The binder covers a mostly nonpolar surface where helices and strands of the target meet, with charged side chains scattered along its edges. The target is an EthD family reductase from Pseudonocardia, and the binder is a nanobody. Every structure here is computed, and so is every change in binding: a model scores predicted interfaces, and nothing is measured.

Target sequence: MYLLTATYAHPDDPERFLAHFRDVHSPIVRRFPGLRHLSWSRCETADGTPPPDHLIARVGFADRESALAALASPAGKEAVDDLALFAGAGVRIDLGEEVVEL

Starting nanobody sequence: QVQLQESGGGLVQAGGSLRLSCAASGRTFLLPVMGWFRQAPGKEREFVAAVNLRGPSTYYADSVKGRFTISRDNAKNTVFLQMNSLKPEDTAVYYCAGGVLVVAVDDEELYNYWGKGTQVTVSS

Here is the predicted structure of the unmutated complex.
Amino acid sequence: MYLLTATYAHPDDPERFLAHFRDVHSPIVRRFPGLRHLSWSRCETADGTPPPDHLIARVGFADRESALAALASPAGKEAVDDLALFAGAGVRIDLGEEVVEL
Amino acid sequence: QVQLQESGGGLVQAGGSLRLSCAASGRTFLLPVMGWFRQAPGKEREFVAAVNLRGPSTYYADSVKGRFTISRDNAKNTVFLQMNSLKPEDTAVYYCAGGVLVVAVDDEELYNYWGKGTQVTVSS
Repeated sequence: MYLLTATYAHPDDPERFLAHFRDVHSPIVRRFPGLRHLSWSRCETADGTPPPDHLIARVGFADRESALAALASPAGKEAVDDLALFAGAGVRIDLGEEVVEL
Repeated sequence: QVQLQESGGGLVQAGGSLRLSCAASGRTFLLPVMGWFRQAPGKEREFVAAVNLRGPSTYYADSVKGRFTISRDNAKNTVFLQMNSLKPEDTAVYYCAGGVLVVAVDDEELYNYWGKGTQVTVSS
């Protein structure tokens, strides 16, 4: 599977961030053509210290071409525009093939 | 969202130079990549150059390598295109573009924000 990973920095208002992410942003992503996987995690550290990032989302596709086509689609453009409304602290987007070892 | 404004276009003789600027405003934290595309009359828009705003990487179309240089001033949210040794075939409207991905930088469909364009005319 080919993953688009979005890593979000700590927002000023974590509850507002989560509400928008869950109720507005995630539904846009669910409309991506070729979507195979969507998951997200709120970050924490093993020792209880503050994590460097707030939330990591994972968006899965069949291959690199499918991931890029989804981002070029109307739903993909809408998702990028939506980042301006809730991801003001920053977001990093990484792409890569998922190597499954189990 | 993000607004992009080009400047620096004009008329120049073949062999001359021009420097284009693109100022980004608004929510510029969304733009790890900025680039330049151009469209000549009757032709499709084509990739010219791009720069990774979060790293050292620059990218050029083969037709402009060695003649054009892309650079940035992150403090001013501005990207520049220095165009040297200009040829009549460089005549086009030049568009600034911004995107969220530093992959497939020559694919205009992956850019999210576009300027209105600036005319560059190279006379022979």

Numbering runs sequentially along each chain. In the starting design, CDR3 does most of the work. Binder L101 rests against target L71 and I93, L110 against L68 and A72, V100 and N112 against V80, and V103 against L95. The backbone of E109 hydrogen-bonds K77, and Y113 hydrogen-bonds D81. From CDR1, R27 reaches A84, L30 meets L83 and A84, and F29 lies over A87 and G88. This design is the first baseline.

Step 1 tests L101Y/L110Y, both in CDR3. The old leucines sit on the nonpolar patch, L101 at L71 and I93, L110 at L68 and A72. Binding strength for the L101Y/L110Y variant is predicted to be about level with the baseline's, so the baseline stays. Y101 spreads over L4, L71, V80, I93 and L95, and the Y110 side chain hydrogen-bonds the backbone of L68, but Y113 loses its bond to D81. The gains and the loss may offset each other.

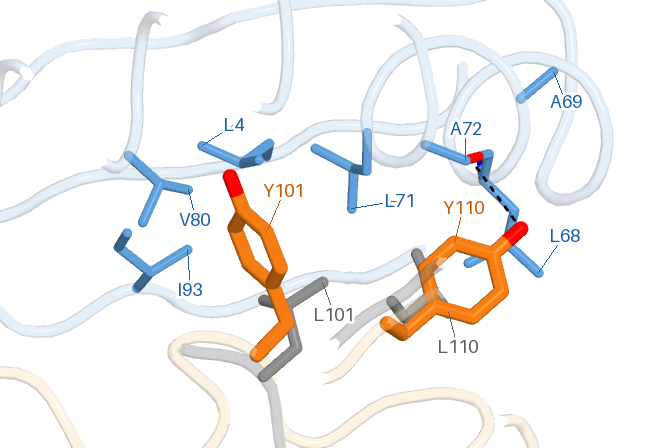
L101Y and L110Y beside target residues L4, L68, L71, A72, V80 and I93, with the old side chains in gray, the new ones in orange and the target in blue. Throughout, dashed lines are the polar contacts of just the one model drawn; the discussion ignores those that don't recur across predictions.

Step 2 pairs N52D in CDR2 with E109L in CDR3. N52 has no steady contact with the target; E109 hydrogen-bonds K77 through its backbone. Upon N52D/E109L, the complex is predicted to form less readily, and the baseline is kept. D52 still touches nothing steadily, while L109 loses the backbone bond and only grazes A72 and K77. Leucine also removes a negative charge near the positive K77, which may contribute.

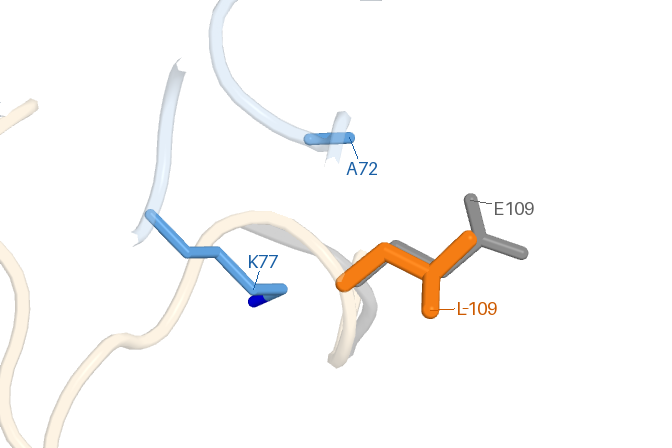
E109L beside target residues A72 and K77.

Step 3 combines R54S in CDR2 with Y113V in CDR3. R54 lightly brushes V91, and Y113 hydrogen-bonds D81. Provided R54S/Y113V is present, the binder's hold on the target is predicted to loosen greatly; the baseline is unchanged. The model does not settle on a placement for either new side chain. Valine has no polar group with which to replace tyrosine's bond to D81, a likely part of the loss.

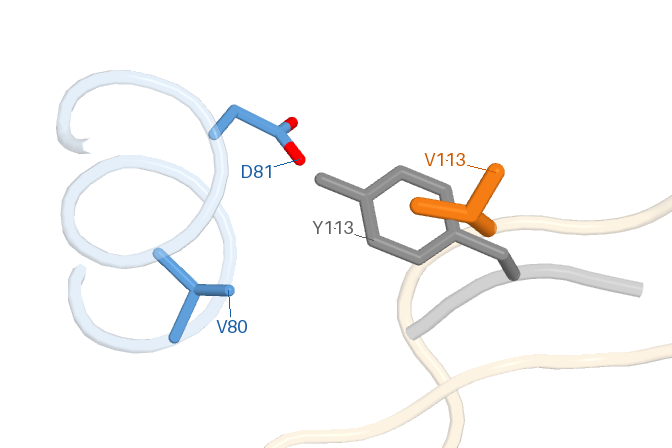
Y113V beside target residues V80 and D81.

Step 4 brings V100W/Y111G, both in CDR3. V100 lies against V80, and Y111 makes slight contact with K77. V100W/Y111G: a much worse binder, by prediction, and the baseline stands. Neither W100 nor G111 can be placed with confidence. Tryptophan is far larger than valine and may not fit at this point in the loop, though the pair leaves the two effects unseparated.

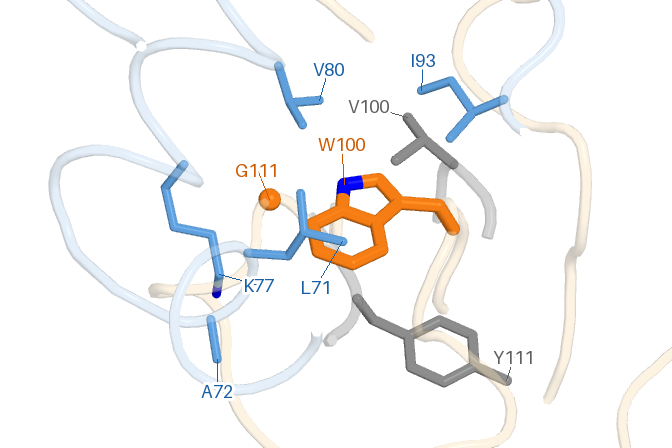
V100W and Y111G laid onto the earlier design's pose, near target residues L71, A72, K77, V80 and I93.

Step 5 makes V102P/E109S in CDR3. V102 has no steady contact, and the backbone of E109 hydrogen-bonds K77. QC pass | mut V102P/E109S | predicted affinity flag: UP. This variant becomes the new baseline. P102 now rests on I93 and L95, and S109 keeps the backbone bond to K77. Added nonpolar contact from proline is a plausible source of the gain, but the share due to serine is unknown.

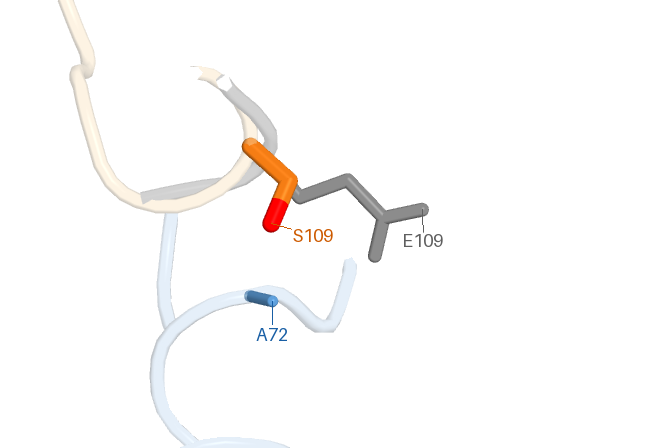
E109S beside target residue A72.

Step 6 tests R27H in CDR1 with V103E in CDR3. R27 lies against A84, and V103 against L95. Should the binder carry R27H/V103E, its affinity for the target is expected to hold about steady, so the baseline remains. H27 still meets A84. E103 gains a salt bridge with R64 while staying against L95; the benefit of pairing opposite charges may be offset by placing a charge beside a nonpolar leucine.

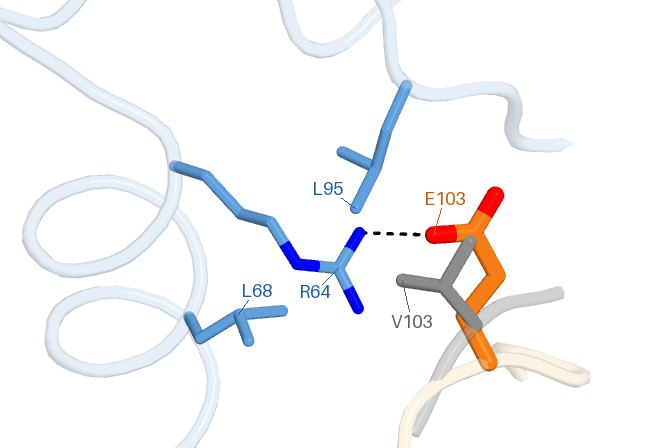
V103E beside target residues R64, L68 and L95.

Step 7 applies R54K in CDR2 and S109E in CDR3. In this baseline R54 lies along R92, a like charge, and forms a salt bridge with D94; S109 holds K77 by its backbone. Binding strength for the R54K/S109E variant is predicted to be lower than the baseline's, which is retained. K54 makes only faint contact with V91, while E109 keeps the backbone bond. Losing the salt bridge to D94 may account for some of the drop.

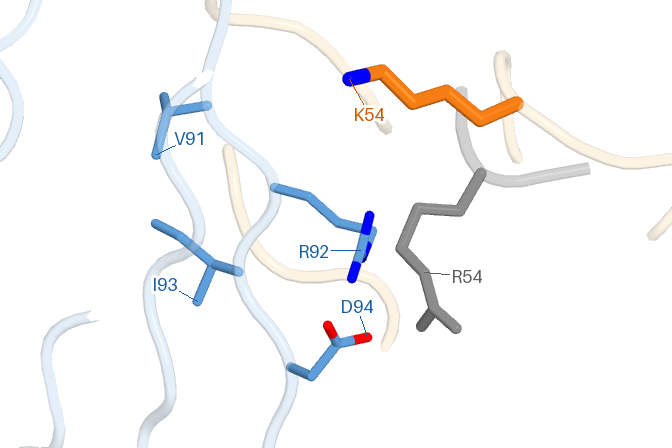
R54K beside target residues V91, R92, I93 and D94.

Step 8 joins L31I in CDR1 to V100P in CDR3. L31 has no steady contact, and V100 touches V80 and I93. Upon L31I/V100P, the complex is predicted to form more readily, and the variant becomes the new baseline. The contacts do not explain this well: I31 still touches nothing steadily, P100 keeps V80 but gives up I93, and Q1 gains A84. Proline restricts the backbone, which may help hold the loop in a binding shape.

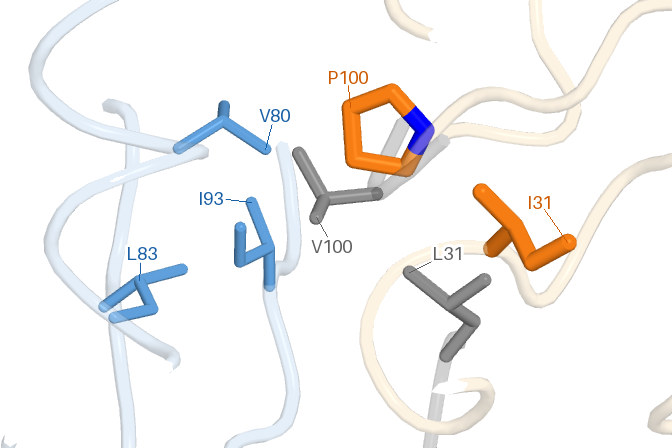
L31I and V100P beside target residues V80, L83 and I93.

Step 9 changes CDR3 by P100Y/L110V. P100 meets V80, and L110 covers L68, L71 and A72. Provided P100Y/L110V is present, the binder's hold on the target is predicted to loosen greatly, and the baseline stays. Both new side chains lack a dependable placement. Tyrosine is much bulkier than proline and may crowd this spot, but the smaller V110 could equally be at fault.

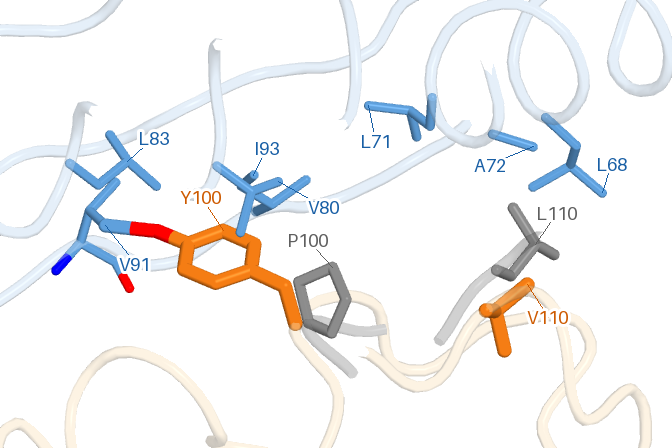
P100Y and L110V beside target residues L68, L71, A72, V80 and I93.

Step 10 makes V103F/Y113N, again in CDR3. V103 has light contact with R64, L68 and L95, and Y113 hydrogen-bonds D81. V103F/Y113N: a much worse binder, as modelled, so the baseline is kept. The positions of F103 and N113 are both uncertain. Asparagine is polar but shorter than tyrosine, and it may fail to reach D81; the larger F103 may also contribute.

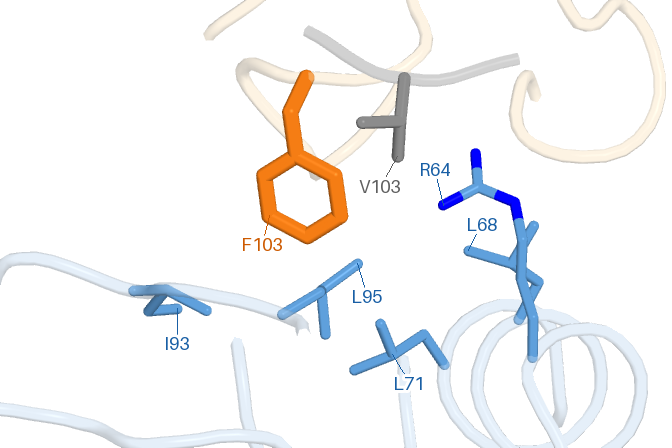
V103F beside target residues R64, L68, L71, I93 and L95.

Step 11 introduces S109W/Y111Q in CDR3. Both old residues hydrogen-bond K77 through their backbones. QC pass | mut S109W/Y111Q | predicted affinity flag: DOWN, and by a large margin. The baseline is unchanged. The model finds no reliable position for W109 or Q111. Tryptophan's size may disturb the loop here, although Y111Q cannot be excluded as the cause.

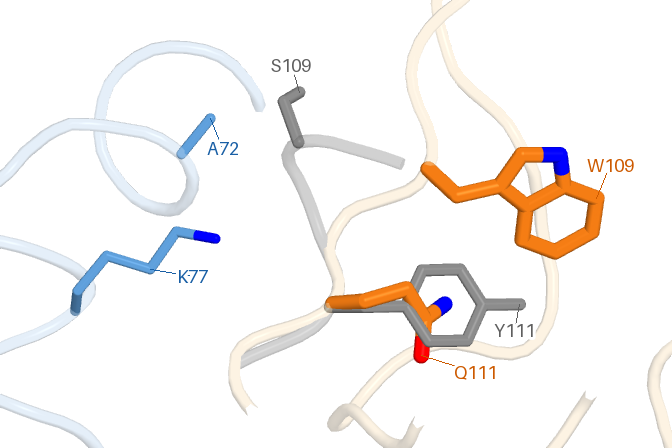
S109W and Y111Q laid onto the earlier design's pose, near target residues A72 and K77.

Step 12 tests A104T/L110Y in CDR3. A104 lightly touches R64 and L68, and L110 covers L68, L71 and A72. Should the binder carry A104T/L110Y, its affinity for the target is expected to fall sharply; the baseline stands. T104 keeps only a light touch on L68, and Y110 keeps L68 and A72 but loses L71. Tyrosine is larger and more polar than leucine, a possible handicap here, yet these modest changes do not fully explain so large a drop.

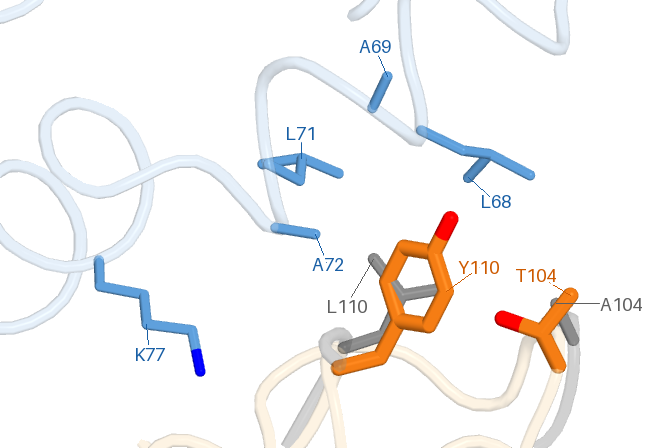
A104T and L110Y beside target residues L68, A69, L71, A72 and K77.

Step 13 sets P100V/S109E in CDR3. P100 rests on V80, and the backbone of S109 bonds K77. Binding strength for the P100V/S109E variant is predicted to be lower than the baseline's, which remains in place. V100 and E109 reproduce the old contacts, so those contacts do not explain the loss. Valine leaves the backbone freer than proline does, which may matter.

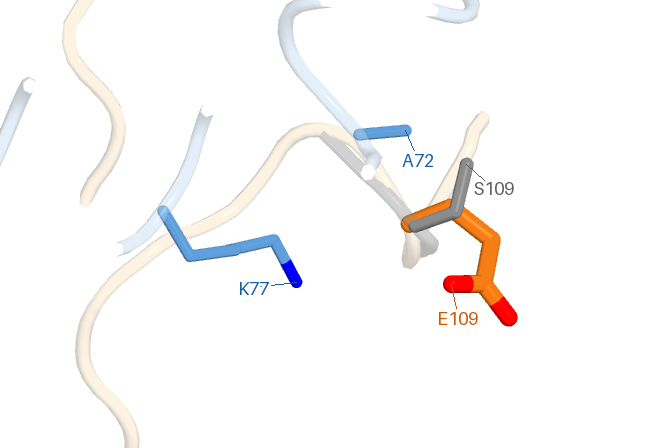
S109E beside target residues A72 and K77.

Step 14 pairs F29V in CDR1 with S109L in CDR3. F29 lies over A87, G88 and V91, while S109 makes its backbone bond to K77. Upon F29V/S109L, the complex is predicted to form far less readily, and the baseline is kept. V29 only skims G88 and G90; L109 retains the backbone bond. Valine is smaller than phenylalanine and covers less of this surface, a likely contributor.

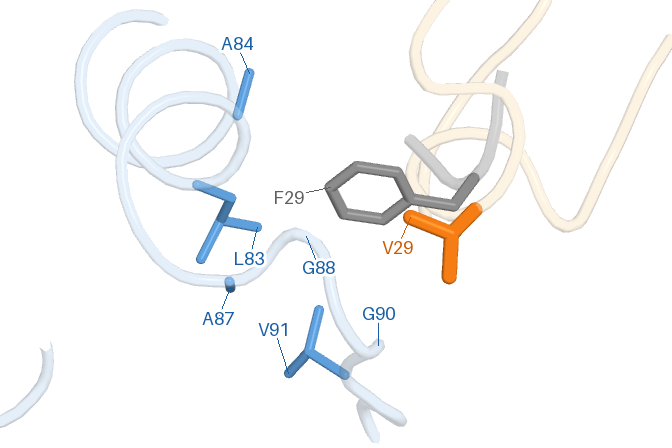
F29V beside target residues A84, A87, G88, G90 and V91.

Step 15 brings R27H in CDR1 together with L101F in CDR3. The R27 side chain hydrogen-bonds the backbone of A84 and lies against that residue; L101 meets L71 and I93. Provided R27H/L101F is present, the binder's hold on the target is predicted to tighten, and this variant becomes the new baseline. H27 keeps A84 without the hydrogen bond. F101 covers L4, L71, V80 and I93, P100 regains I93, and A104 settles on L68. Phenylalanine's larger nonpolar surface plausibly helps.

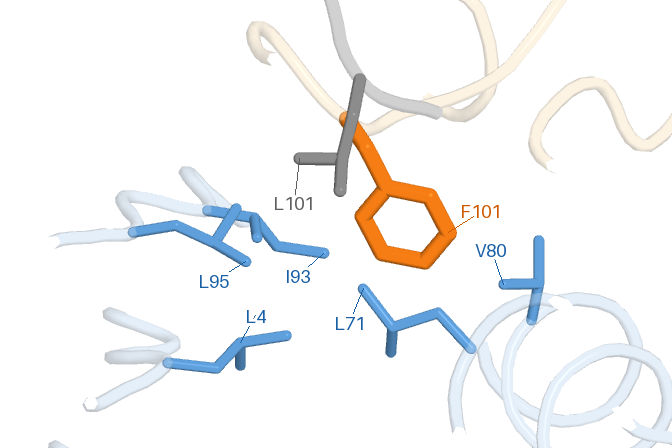
L101F beside target residues L4, L71, V80, I93 and L95.

Step 16 applies F101L/L110Q in CDR3. F101 spans L4, L71, V80 and I93, and L110 covers L68, L71 and A72. F101L/L110Q: a much worse binder, by prediction, so the baseline stays. Neither replacement has a trustworthy placement. Glutamine puts a polar group against a nonpolar surface, which may be costly; leucine at 101 also served in earlier baselines, but the pair does not isolate either change.

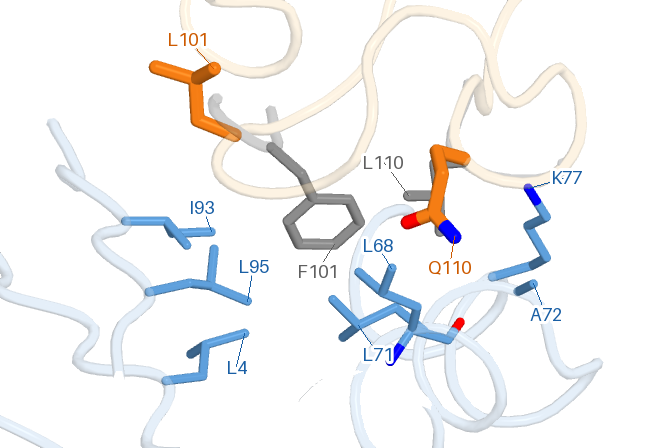
F101L and L110Q laid onto the earlier design's pose, near target residues L4, L68, L71, A72 and I93.

Step 17 tests L110Y/Y113V in CDR3. L110 again covers L68, L71 and A72, and Y113 hydrogen-bonds D81. QC pass | mut L110Y/Y113V | predicted affinity flag: DOWN, again steeply. The baseline is unchanged. Y110 and V113 are both left without a clear position. Valine cannot replace tyrosine's polar contact with D81, a probable part of the loss.

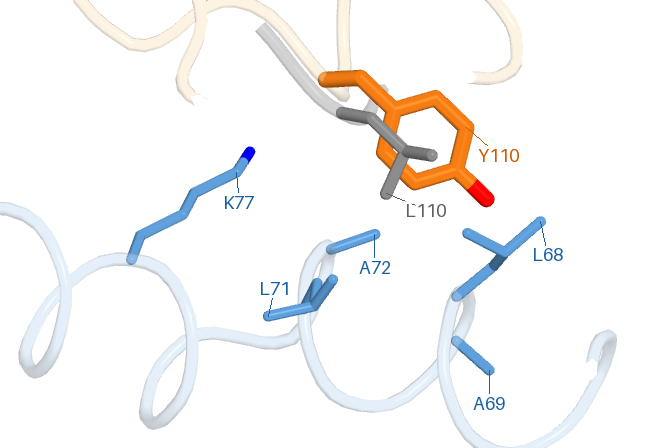
L110Y beside target residues L68, A69, L71, A72 and K77.

The best design is therefore the baseline set at step 15, carrying R27H, L31I, V100P, L101F, V102P and E109S. Its predicted binding is far better than the starting design's.

Final nanobody sequence: QVQLQESGGGLVQAGGSLRLSCAASGHTFLIPVMGWFRQAPGKEREFVAAVNLRGPSTYYADSVKGRFTISRDNAKNTVFLQMNSLKPEDTAVYYCAGGPFPVAVDDESLYNYWGKGTQVTVSS

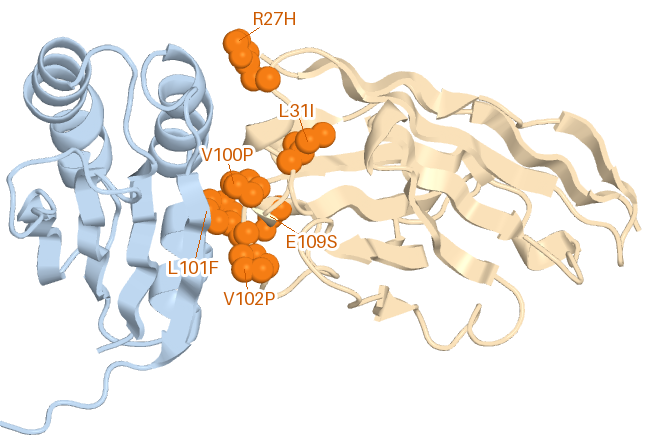
The whole final complex, with the target in pale blue, the binder in pale orange and the side chains that differ from the start as orange spheres.

For this target, the predictions favor a CDR3 that presents nonpolar side chains to the patch formed by L4, L68, L71, A72, V80, I93 and L95. Position 101 suits a broad nonpolar residue, with phenylalanine the best choice seen. Position 110 favors leucine: valine and glutamine each appear in much weaker pairs, and tyrosine does so twice, though it is level once. Prolines at 100 and 102 accompany gains, while tryptophan or tyrosine at 100 accompanies large losses. Position 103 tolerates glutamate, but phenylalanine there comes with a steep drop.

At the charged edge, Y113 is worth keeping for D81, since valine and asparagine both occur in much weaker variants; still, step 1 loses that bond without a net penalty. Serine suits 109, where glutamate, leucine and tryptophan all appear in weaker pairs than the serine baselines. The backbone bond to K77 often survives those changes, so it is not the whole story. In the other loops, F29 covers A87, G88 and V91, and R54 lies near R92 and D94; smaller or shorter replacements at either coincide with losses. Because every step changes two residues, these preferences are guides rather than isolated effects. The main things to avoid are bulky aromatics at 100 and 109, polar side chains at 110, and the loss of tyrosine at 113.